# An antibody Fv against a Paenibacillus response regulator receiver protein

Our starting design is an antibody Fv that sits on a mostly helical patch of a response regulator receiver protein from Paenibacillus.

The target, possibly one domain of the full protein: MEKQQDTILISAPTKAGEAFIRQLLLREIPFAVLANNPAEGERASRLGCKDVIMIDTRDEQTWVLPERPIGKVFLFENSLNLCCRYLRICRTWTSASIYVITNSGNPRLIYRGLGADVVLHTNHDRVDFLIAALLD

The starting design: VH: EVQLVQSGAEVKKPGSSVKVSCKASGGSSNDLFISWVRQAPGQGLEWMGVILSGFDFTNYAQKFQGRVTITADESTSTAYMELSSLRSEDTAVYYCARGYVFDDSLTFDYWGQGTLVTVSS VL: NFMLTQPHSVSESPGKTVTISCTRSSGSIRSTGVQWYQQRPGSAPTTVIYENNKRASGVPDRFSGSIDSSSNSASLTISGLKTEDEADYYCQSVQGPGLITVFGGGTKLTVL

Folding the sequences together gives this model.
């Protein structure tokens, strides 16, 4: 019996996020990318992403629940405000784990409070350890 | 240095509402991270709710859900707490406190002076 | 949801050491940081300890905070007790999801 897999969702405005996307592409793991504006969508396409979900985090009319089941979410933090808005949106889309990857420790509890299950604090672009999180 | 100044004491009748203000000054940002905490006479501190105005985030203690509304006006750096359907047990000193987050800790590093709300017939 | 339990009162003589406990009912005491506040009658609380063991500005080094994972508790320790230390003391932590603040019930410290 074939099991239905929920869509892995990624916001990757950072070099670490791009590295993670490249790892998923290399391993042929399907995913979708959040983009907050057309320029971010075009950047995702240039990386080779084929599934882009456009969201304007300042316009609630664009916060429509995707027509597919959303699984784990990986938010690579580039901006506190954007990451928090994505958290608020994505928490309504999924009960699966939401990961925030940040190079700052100061806002960890903010992210946890807004719905992140895991906040990973790193000061470099190595992301291969996150592949293990996908296998769970 | 941050300072929180609250509105003055109020006397209210049961069934009415009260709105307490908390003006923040001395900060470098108009974004507000304010919790409301009350203390009934002779009792401990009781958290009521929080607002993070920069993210349009509010949350309330379950006990007050449906009766409390916390809002902010970033242009005046002022937070408000409104409690409706007042009862005699709502008699308390109401404090605002600024939240500060580092790593996995939330500290109330500045407190307002408190606002006594008395609910009596 | 979790609770933080403190003793209702503690007392000790000037110059001695007192420890006020704060026990978390569920989930790890290390899940979020613990703060301690001092409140004198008629006054707003003031921060004494934040982030488990850090002293707020102006707080004497005779105040210290600690965490014990085995008993799932935090402690505020005051050495060299002075009469001005007489106050109510509250521990505080947060339930991560929702930023829900939890206060302990408070401890009245009497300096005899």
């Amino acid at each position: 019996m074939e099991k239905q897999q929920d869509t892995i969702l990624i916001s990757a405005p950072t070099k670490a996020g791009e590295a993670f996307i490249r790892q998923l592409l290399l391993r042929e793991i399907p995913f979708a990318v959040l983009a907050n504006n057309p320029a971010e969508g075009e950047r995702a396409s240039r990386l080779g992403c084929k599934d882009v979900i456009m969201i304007d985090t300042r316009d609630e009319q664009t916060w429509v629940l995707p027509e597919r089941p959303i699984g784990k979410v990986f938010l690579f933090e580039n901006s506190l405000n954007l990451c928090c808005r994505y958290l608020r949106i994505c928490r309504t889309w999924t009960s699966a784990s939401i990961y925030v990857i940040t190079n700052s420790g100061n806002p960890r509890l903010i992210y946890r409070g807004l719905g992140a299950d895991v906040v990973l604090h790193t000061n470099h672009d190595r992301v291969d350890f996150l592949i293990a999180a996908l296998l769970d | 240095e941050v300072q929180l100044v609250q509105s003055g004491a109020e006397v209210k009748k049961p069934g009415s509402s009260v709105k307490v203000s908390c003006k923040a000054s001395g900060g470098s940002s108009n974004d507000l991270f304010i919790s409301w905490v009350r203390q009934a006479p002779g009792q401990g501190l009781e958290w009521m709710g929080v607002i993070l105005s920069g993210f349009d985030f509010t949350n309330y203690a379950q006990k007050f859900q449906g009766r409390v509304t916390i809002t902010a006006d970033e242009s005046t750096s002022t937070a408000y707490m409104e409690l409706s359907s007042l009862r005699s047990e709502d008699t308390a000193v109401y404090y605002c406190a600024r939240g500060y987050v580092f790593d996995d800790s939330l500290t109330f590093d500045y407190w307002g002076q408190g606002t006594l709300v008395t609910v009596s017939s | 949801n979790f609770m933080l339990t403190q003793p209702h009162s503690v007392s000790e003589s000037p110059g001695k050491t007192v420890t006020i406990s704060c026990t978390r009912s569920s989930g790890s005491i290390r899940s979020t940081g613990v703060q301690w506040y001092q409140q004198r009658p008629g006054s707003a609380p003031t921060t004494v300890i934040y982030e488990n063991n850090k002293r707020a500005s102006g707080v004497p080094d005779r105040f210290s905070g600690s965490i014990d994972s085995s008993s799932n508790s935090a402690s505020l320790t005051i050495s060299g007790l002075k009469t001005e230390d007489e106050a109510d003391y509250y521990c505080q932590s947060v339930q991560g999801p929702g930023l829900i603040t939890v206060f302990g019930g408070g401890t009245k410290l009497t300096v005899l």

Every structure and every effect on binding described here is predicted by computation, not measured. Binder residues carry H: or L: for the heavy or light chain and are numbered sequentially along each, while target residues have no prefix.

At the centre, H:V101 rests against P107, L109 and I110, with H:F33 also on I110 and L:V94 and L:L99 on L109. To one side, H:F55 lies over N81 and C84, and H:F57 covers L114. Polar contacts surround these: H:D103 forms a salt bridge with R108, H:D104 pairs with R108 and R112, and L:S31 hydrogen-bonds to R112. The backbones of L:G96 and L:G98 bond to that of G113.

Each variant is made from the best design so far, which we call the template, and is compared with it.

## The stretch from P107 to R112

We begin in CDR-L1 with L:S31->T, a poorer predicted binder. Serine makes two hydrogen bonds to R112, one involving backbone, whereas threonine holds no lasting contact with the target. The bond between L:G96 and G113 goes too. Since threonine still has a hydroxyl, the likely difficulty is fitting its extra methyl group. We keep the serine.

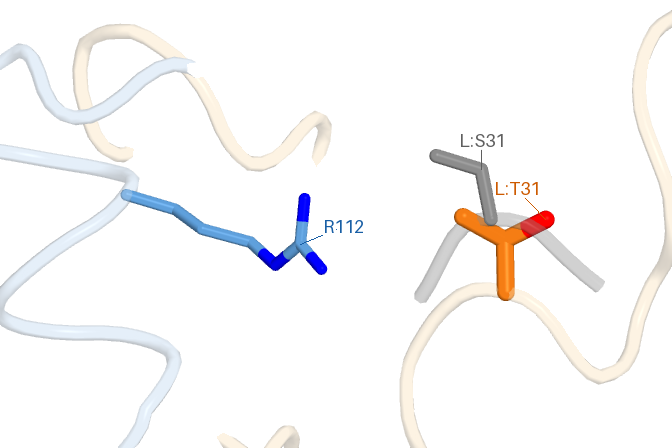
L:S31->T beside R112, with the old side chain in gray, the new one in orange and target residues in blue. Each close-up shows one of several predicted models, with close polar atoms joined by dashes; the text follows the consensus of the predictions, so the two can differ.

In CDR-H3, H:F102->S is predicted to boost binding. The phenylalanine has no stable contact, and the serine only grazes P107. Elsewhere, H:D56 gains a backbone hydrogen bond to R88, while H:F33 leaves I110 and H:F57 leaves L114. Removing an unengaged ring may let the loops settle differently, though the contacts give no clear explanation. This variant becomes the template.

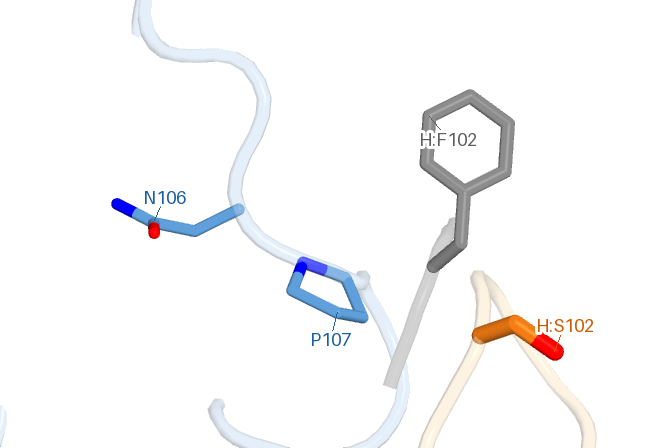
H:F102->S with target residues N106 and P107.

Next door, H:V101->Q is far inferior by the score. Valine sits against P107, L109 and I110, three nonpolar side chains. With glutamine, the complex cannot be modelled reliably, so we have no new contacts to inspect. Plausibly, a longer, polar side chain suits this patch badly, because burying an amide without hydrogen-bond partners is costly. Valine stays.

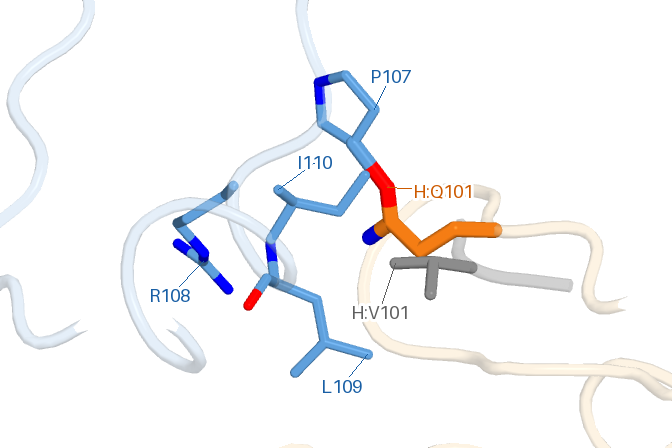
H:V101->Q among P107, R108, L109 and I110.

The pair H:D103->L/L:S31->I is predicted to diminish binding. Leucine keeps the aspartate's backbone hydrogen bonds to R108 and L109, but it only leans on R108 where there was a salt bridge. Isoleucine gives up both of the serine's bonds to R112. H:F57 returns to L114, apparently without making up the difference. Two arginines each lose a polar partner, and either mutation could be responsible, so neither is kept.

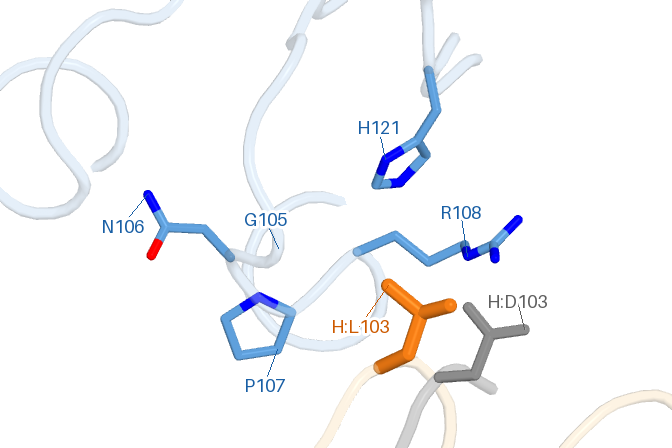
H:D103->L with G105, N106, P107, R108 and H121.

## The flanks at N81 and G113

Now take H:G54->Q/H:S105->Y, which is superior by the score. In CDR-H2, glycine offers the target no regular contact, while glutamine reaches N81, lies against it and forms a hydrogen bond. Two amides are natural partners, since each can donate and accept. In CDR-H3, tyrosine merely brushes L109, as serine does. H:F55 picks up N81 and H:F57 picks up L114, although L:S31 loses its bonds to R112 and H:D104 its packing against R108. The glutamine is the more visible explanation, but no variant separates the two mutations. Both enter the template.

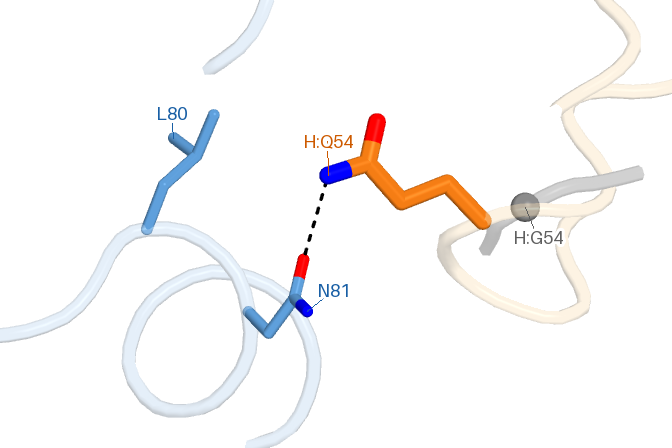
H:G54->Q next to L80 and N81.

In CDR-L3, L:G96->A/L:L99->F gives a better predicted binder. Glycine only skims L109, R112 and G113, whereas alanine settles against R112. Phenylalanine retains the leucine's contacts with L109 and G113 and extends to I110 and L114. Meanwhile, L:S31 recovers its bonds to R112 and H:D104 its packing against R108, as H:F55 slips off N81. Fuller coverage of this nonpolar surface is a reasonable explanation, with the credit belonging to the pair. We carry both forward.

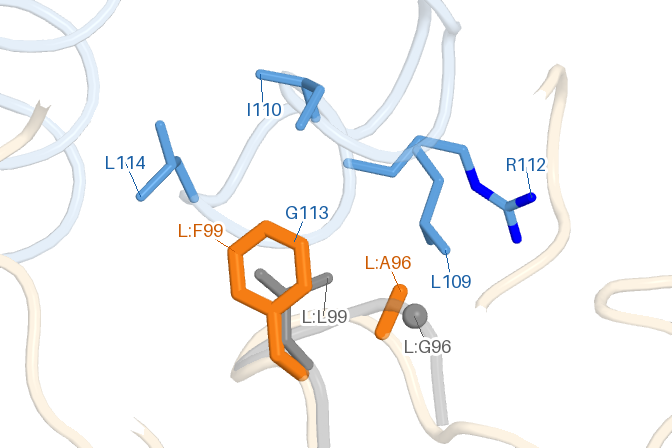
L:G96->A/L:L99->F against L109, I110, R112, G113 and L114.

## Heavy-chain loops facing R88 and R108

H:F57->E/H:V101->I leaves predicted binding about where it is. Glutamate still touches L114, as the phenylalanine does, and adds salt bridges to R88 and R91. Isoleucine meets the same three residues as valine, while L:F99 loses L109. Exposed salt bridges often bring little net gain, because both charges are already comfortable in water. That may apply here, or the mutations may offset each other. The template stands.

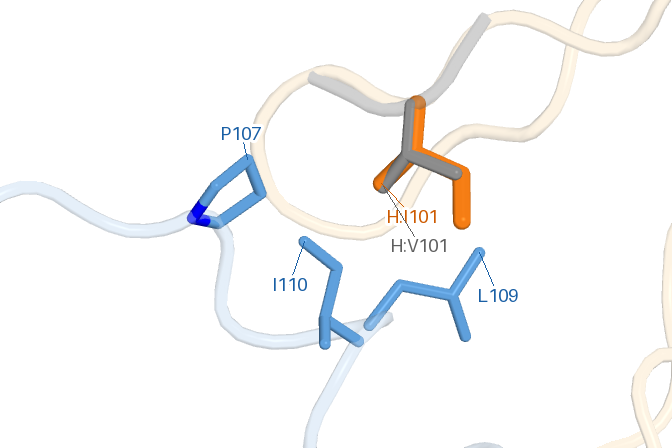
H:V101->I facing P107, L109 and I110.

With H:D56->G/H:D103->W, the result is roughly level by the score. Glycine preserves the backbone hydrogen bond to R88. Tryptophan preserves those to R108 and L109, and trades the aspartate's salt bridge with R108 for contact with H121. Backbone bonds need no particular side chain, which may be why such drastic substitutions are tolerated. Neither is adopted.

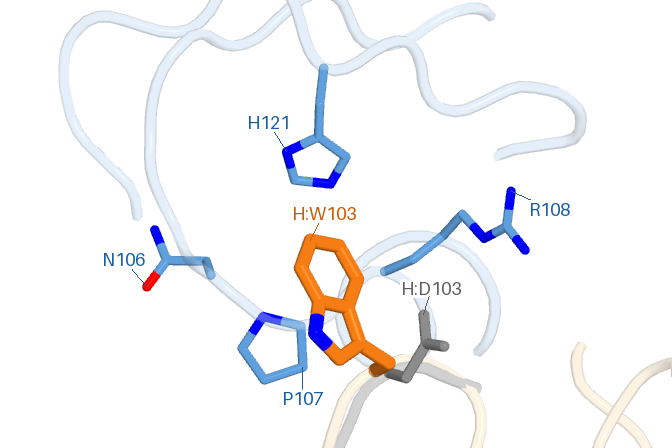
H:D103->W with N106, P107, R108 and H121.

The single mutation H:D56->T is predicted to make little difference to binding. Threonine makes the same backbone bond to R88 as aspartate and glycine do, which suggests that this position contributes mainly through its main chain. The template keeps its aspartate.

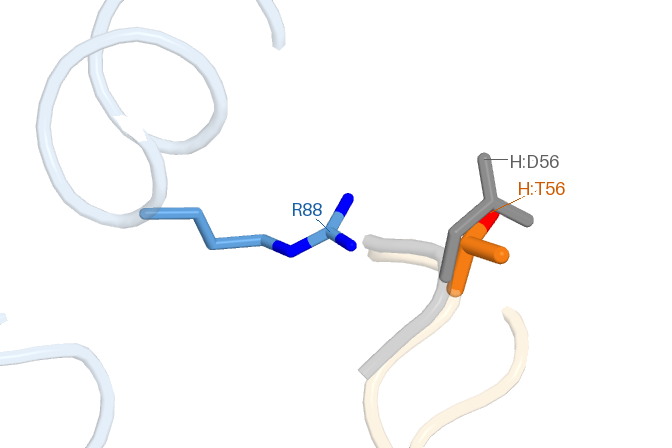
H:D56->T beside R88.

## Around L109 and L114

H:L106->W/L:A96->Y is inferior by the score. In CDR-H3, tryptophan makes only glancing contact with L109, just like the leucine it replaces. Tyrosine lies on L109, whereas alanine lies on R112. The neighbours rearrange: H:V101 loses P107, H:D104 stops packing against R108, and H:D103 exchanges its backbone-to-backbone bond with R108 for packing and a different hydrogen bond there. H:F33 gains I110. Two larger rings may be displacing a well-seated CDR-H3, though we cannot say which matters more. Both are dropped.

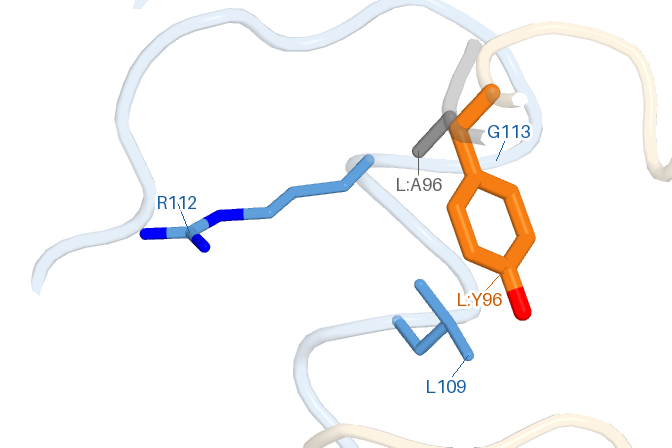
L:A96->Y near L109, R112 and G113.

Combining H:F55->L/L:A96->W yields a poorer predicted binder. In the template, H:F55 spans L80, C84, I110 and L114 and has a backbone hydrogen bond to R88. The smaller leucine loses both I110 and that bond. Tryptophan keeps the alanine's contact with R112 and adds L109. Also gone are the H:Q54 hydrogen bond to N81, the L:S31 backbone bond to R112 and the packing of H:D104 on R108. Both variants with a large ring at L:96 fare worse, which hints at limited room, but each carries a second mutation. The template is unchanged.

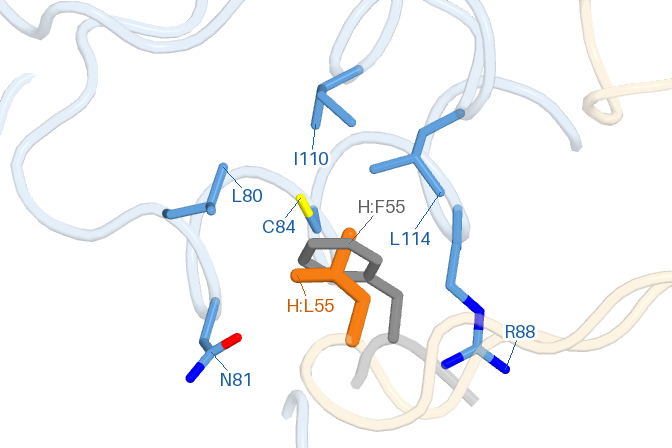
H:F55->L among L80, N81, C84, R88, I110 and L114.

L:R30->D/L:F99->L is about as good a predicted binder as the template. Neither arginine nor aspartate at L:30, in CDR-L1, engages the target consistently. Returning to leucine at L:99 gives up I110 and L114 while holding L109 and G113. So the ring's extra reach may be dispensable, unless the charge reversal compensates, and we should be wary of crediting the earlier gain to phenylalanine alone. We take neither mutation.

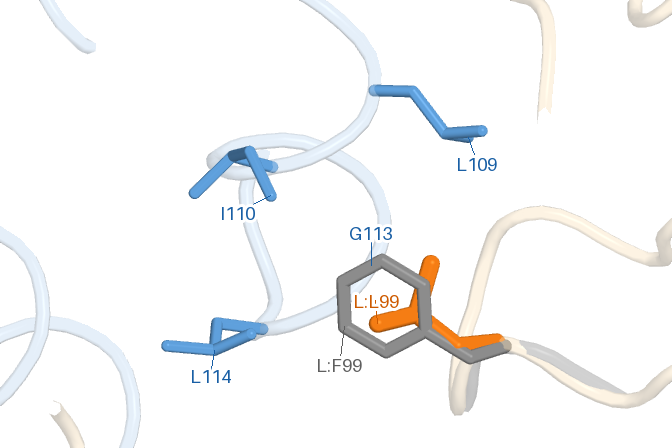
L:F99->L with L109, I110, G113 and L114.

## The arginines bordering the nonpolar patch

For H:F55->I/L:S31->E, predicted binding is essentially unchanged. Isoleucine holds C84, L114 and the backbone bond to R88 but lets go of L80 and I110, and H:Q54 loses its hydrogen bond to N81. Glutamate replaces the serine's hydrogen bonds to R112 with a salt bridge. Unlike threonine or isoleucine at L:31, it keeps that arginine engaged, which might balance the thinner packing in CDR-H2. The pair is set aside.

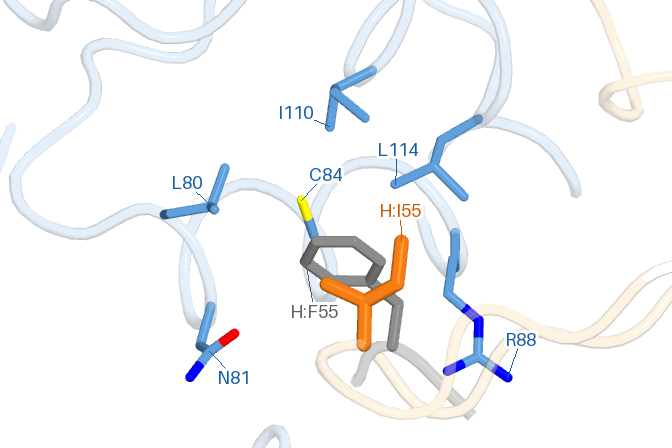
H:F55->I among L80, N81, C84, R88, I110 and L114.

On its own, H:F57->Y comes out about even by the score. Tyrosine stays on L114 and also rests against R88. The ring seems to do the same job with or without a hydroxyl, and the added contact brings no evident benefit. Phenylalanine remains.

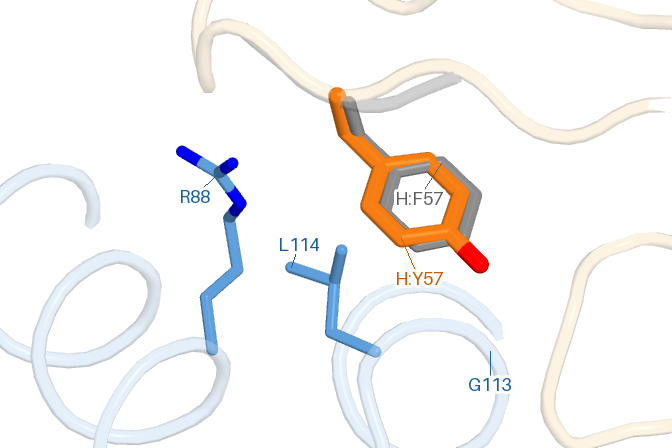
H:F57->Y beside R88, G113 and L114.

Back in CDR-H3, H:V101->A/H:D104->T has no clear effect on predicted binding. Alanine still reaches P107, L109 and I110, consistent with a site that accepts several aliphatic side chains. Threonine stays against R108 but cannot form the aspartate's salt bridges to R108 and R112, and L:S31 loses both bonds to R112. The contacts do not explain why these losses cost so little. We stay with the template.

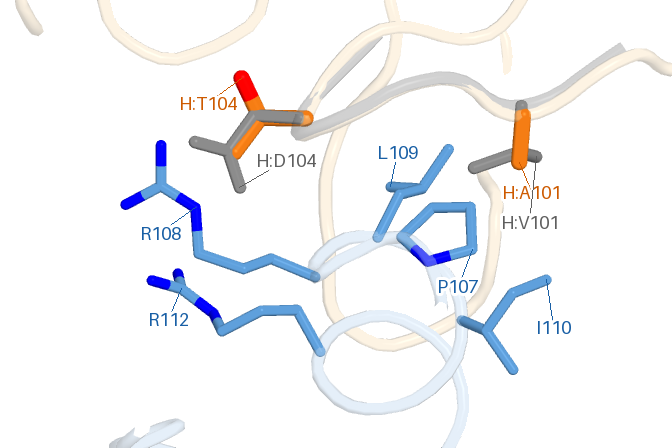
H:V101->A/H:D104->T with P107, R108, L109, I110 and R112.

In CDR-L3, L:V94->W/L:G98->S is predicted to diminish binding sharply. Valine touches only L109, while tryptophan spreads across L109, R112 and G113. Serine keeps the glycine's backbone bond to G113. Lost contacts therefore cannot account for the drop. The indole may crowd the helix, or the loop may need a backbone shape that glycine adopts more easily. Neither mutation is retained.

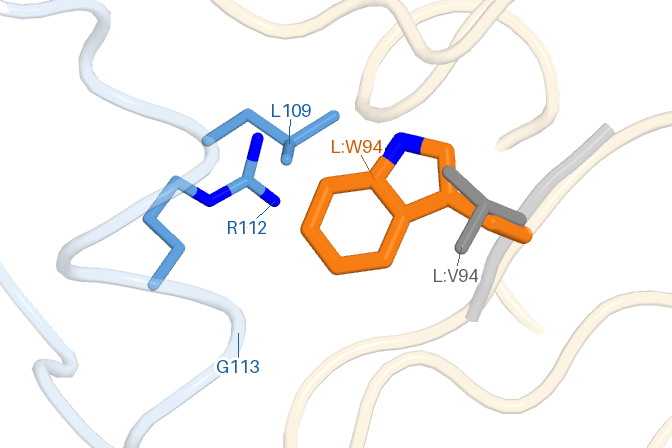
L:V94->W against L109, R112 and G113.

## The whole interface

The best design overall carries H:G54->Q/H:F102->S/H:S105->Y/L:G96->A/L:L99->F. It is a far better predicted binder than the starting design, and its interface is modelled with confidence.

Its sequence: VH: EVQLVQSGAEVKKPGSSVKVSCKASGGSSNDLFISWVRQAPGQGLEWMGVILSQFDFTNYAQKFQGRVTITADESTSTAYMELSSLRSEDTAVYYCARGYVSDDYLTFDYWGQGTLVTVSS VL: NFMLTQPHSVSESPGKTVTISCTRSSGSIRSTGVQWYQQRPGSAPTTVIYENNKRASGVPDRFSGSIDSSSNSASLTISGLKTEDEADYYCQSVQAPGFITVFGGGTKLTVL

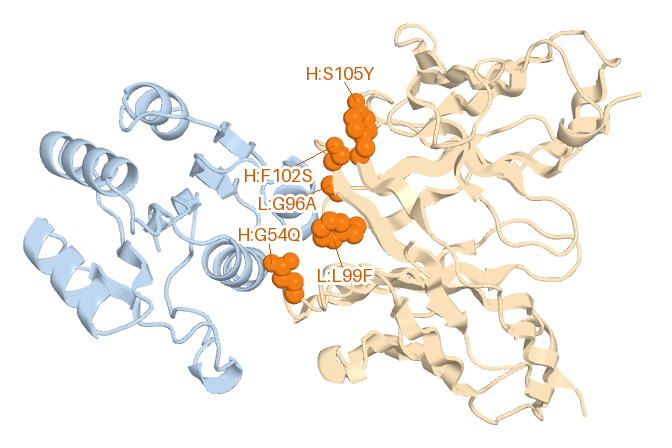
The final complex, with the target in pale blue, the binder in pale orange and side chains that differ from the start as orange spheres.

So what does this target want? The predictions favor nonpolar cover over P107, L109, I110 and L114. That means an aliphatic residue at H:101, phenylalanine or leucine at L:99, and a hydrophobe at H:55, where phenylalanine reaches the most of the surface. H:57 meets L114 with either ring tried, or even with glutamate.

Around that core, they favor serine, or perhaps glutamate, at L:31 facing R112, and serine over phenylalanine at H:102. Glutamine at H:54, facing N81, is favored together with tyrosine at H:105. H:56 and H:103 supply backbone hydrogen bonds that survive changes of side chain. The aspartates at H:103 and H:104 complement the target's arginines, although each can be replaced in a paired variant without clear loss.

The predictions argue most directly against glutamine at H:101 and threonine at L:31. On the less certain evidence of paired mutations, they also favor keeping CDR-L3 compact where it meets the helix, with valine at L:94, alanine at L:96 and glycine at L:98, and avoiding large rings at the first two.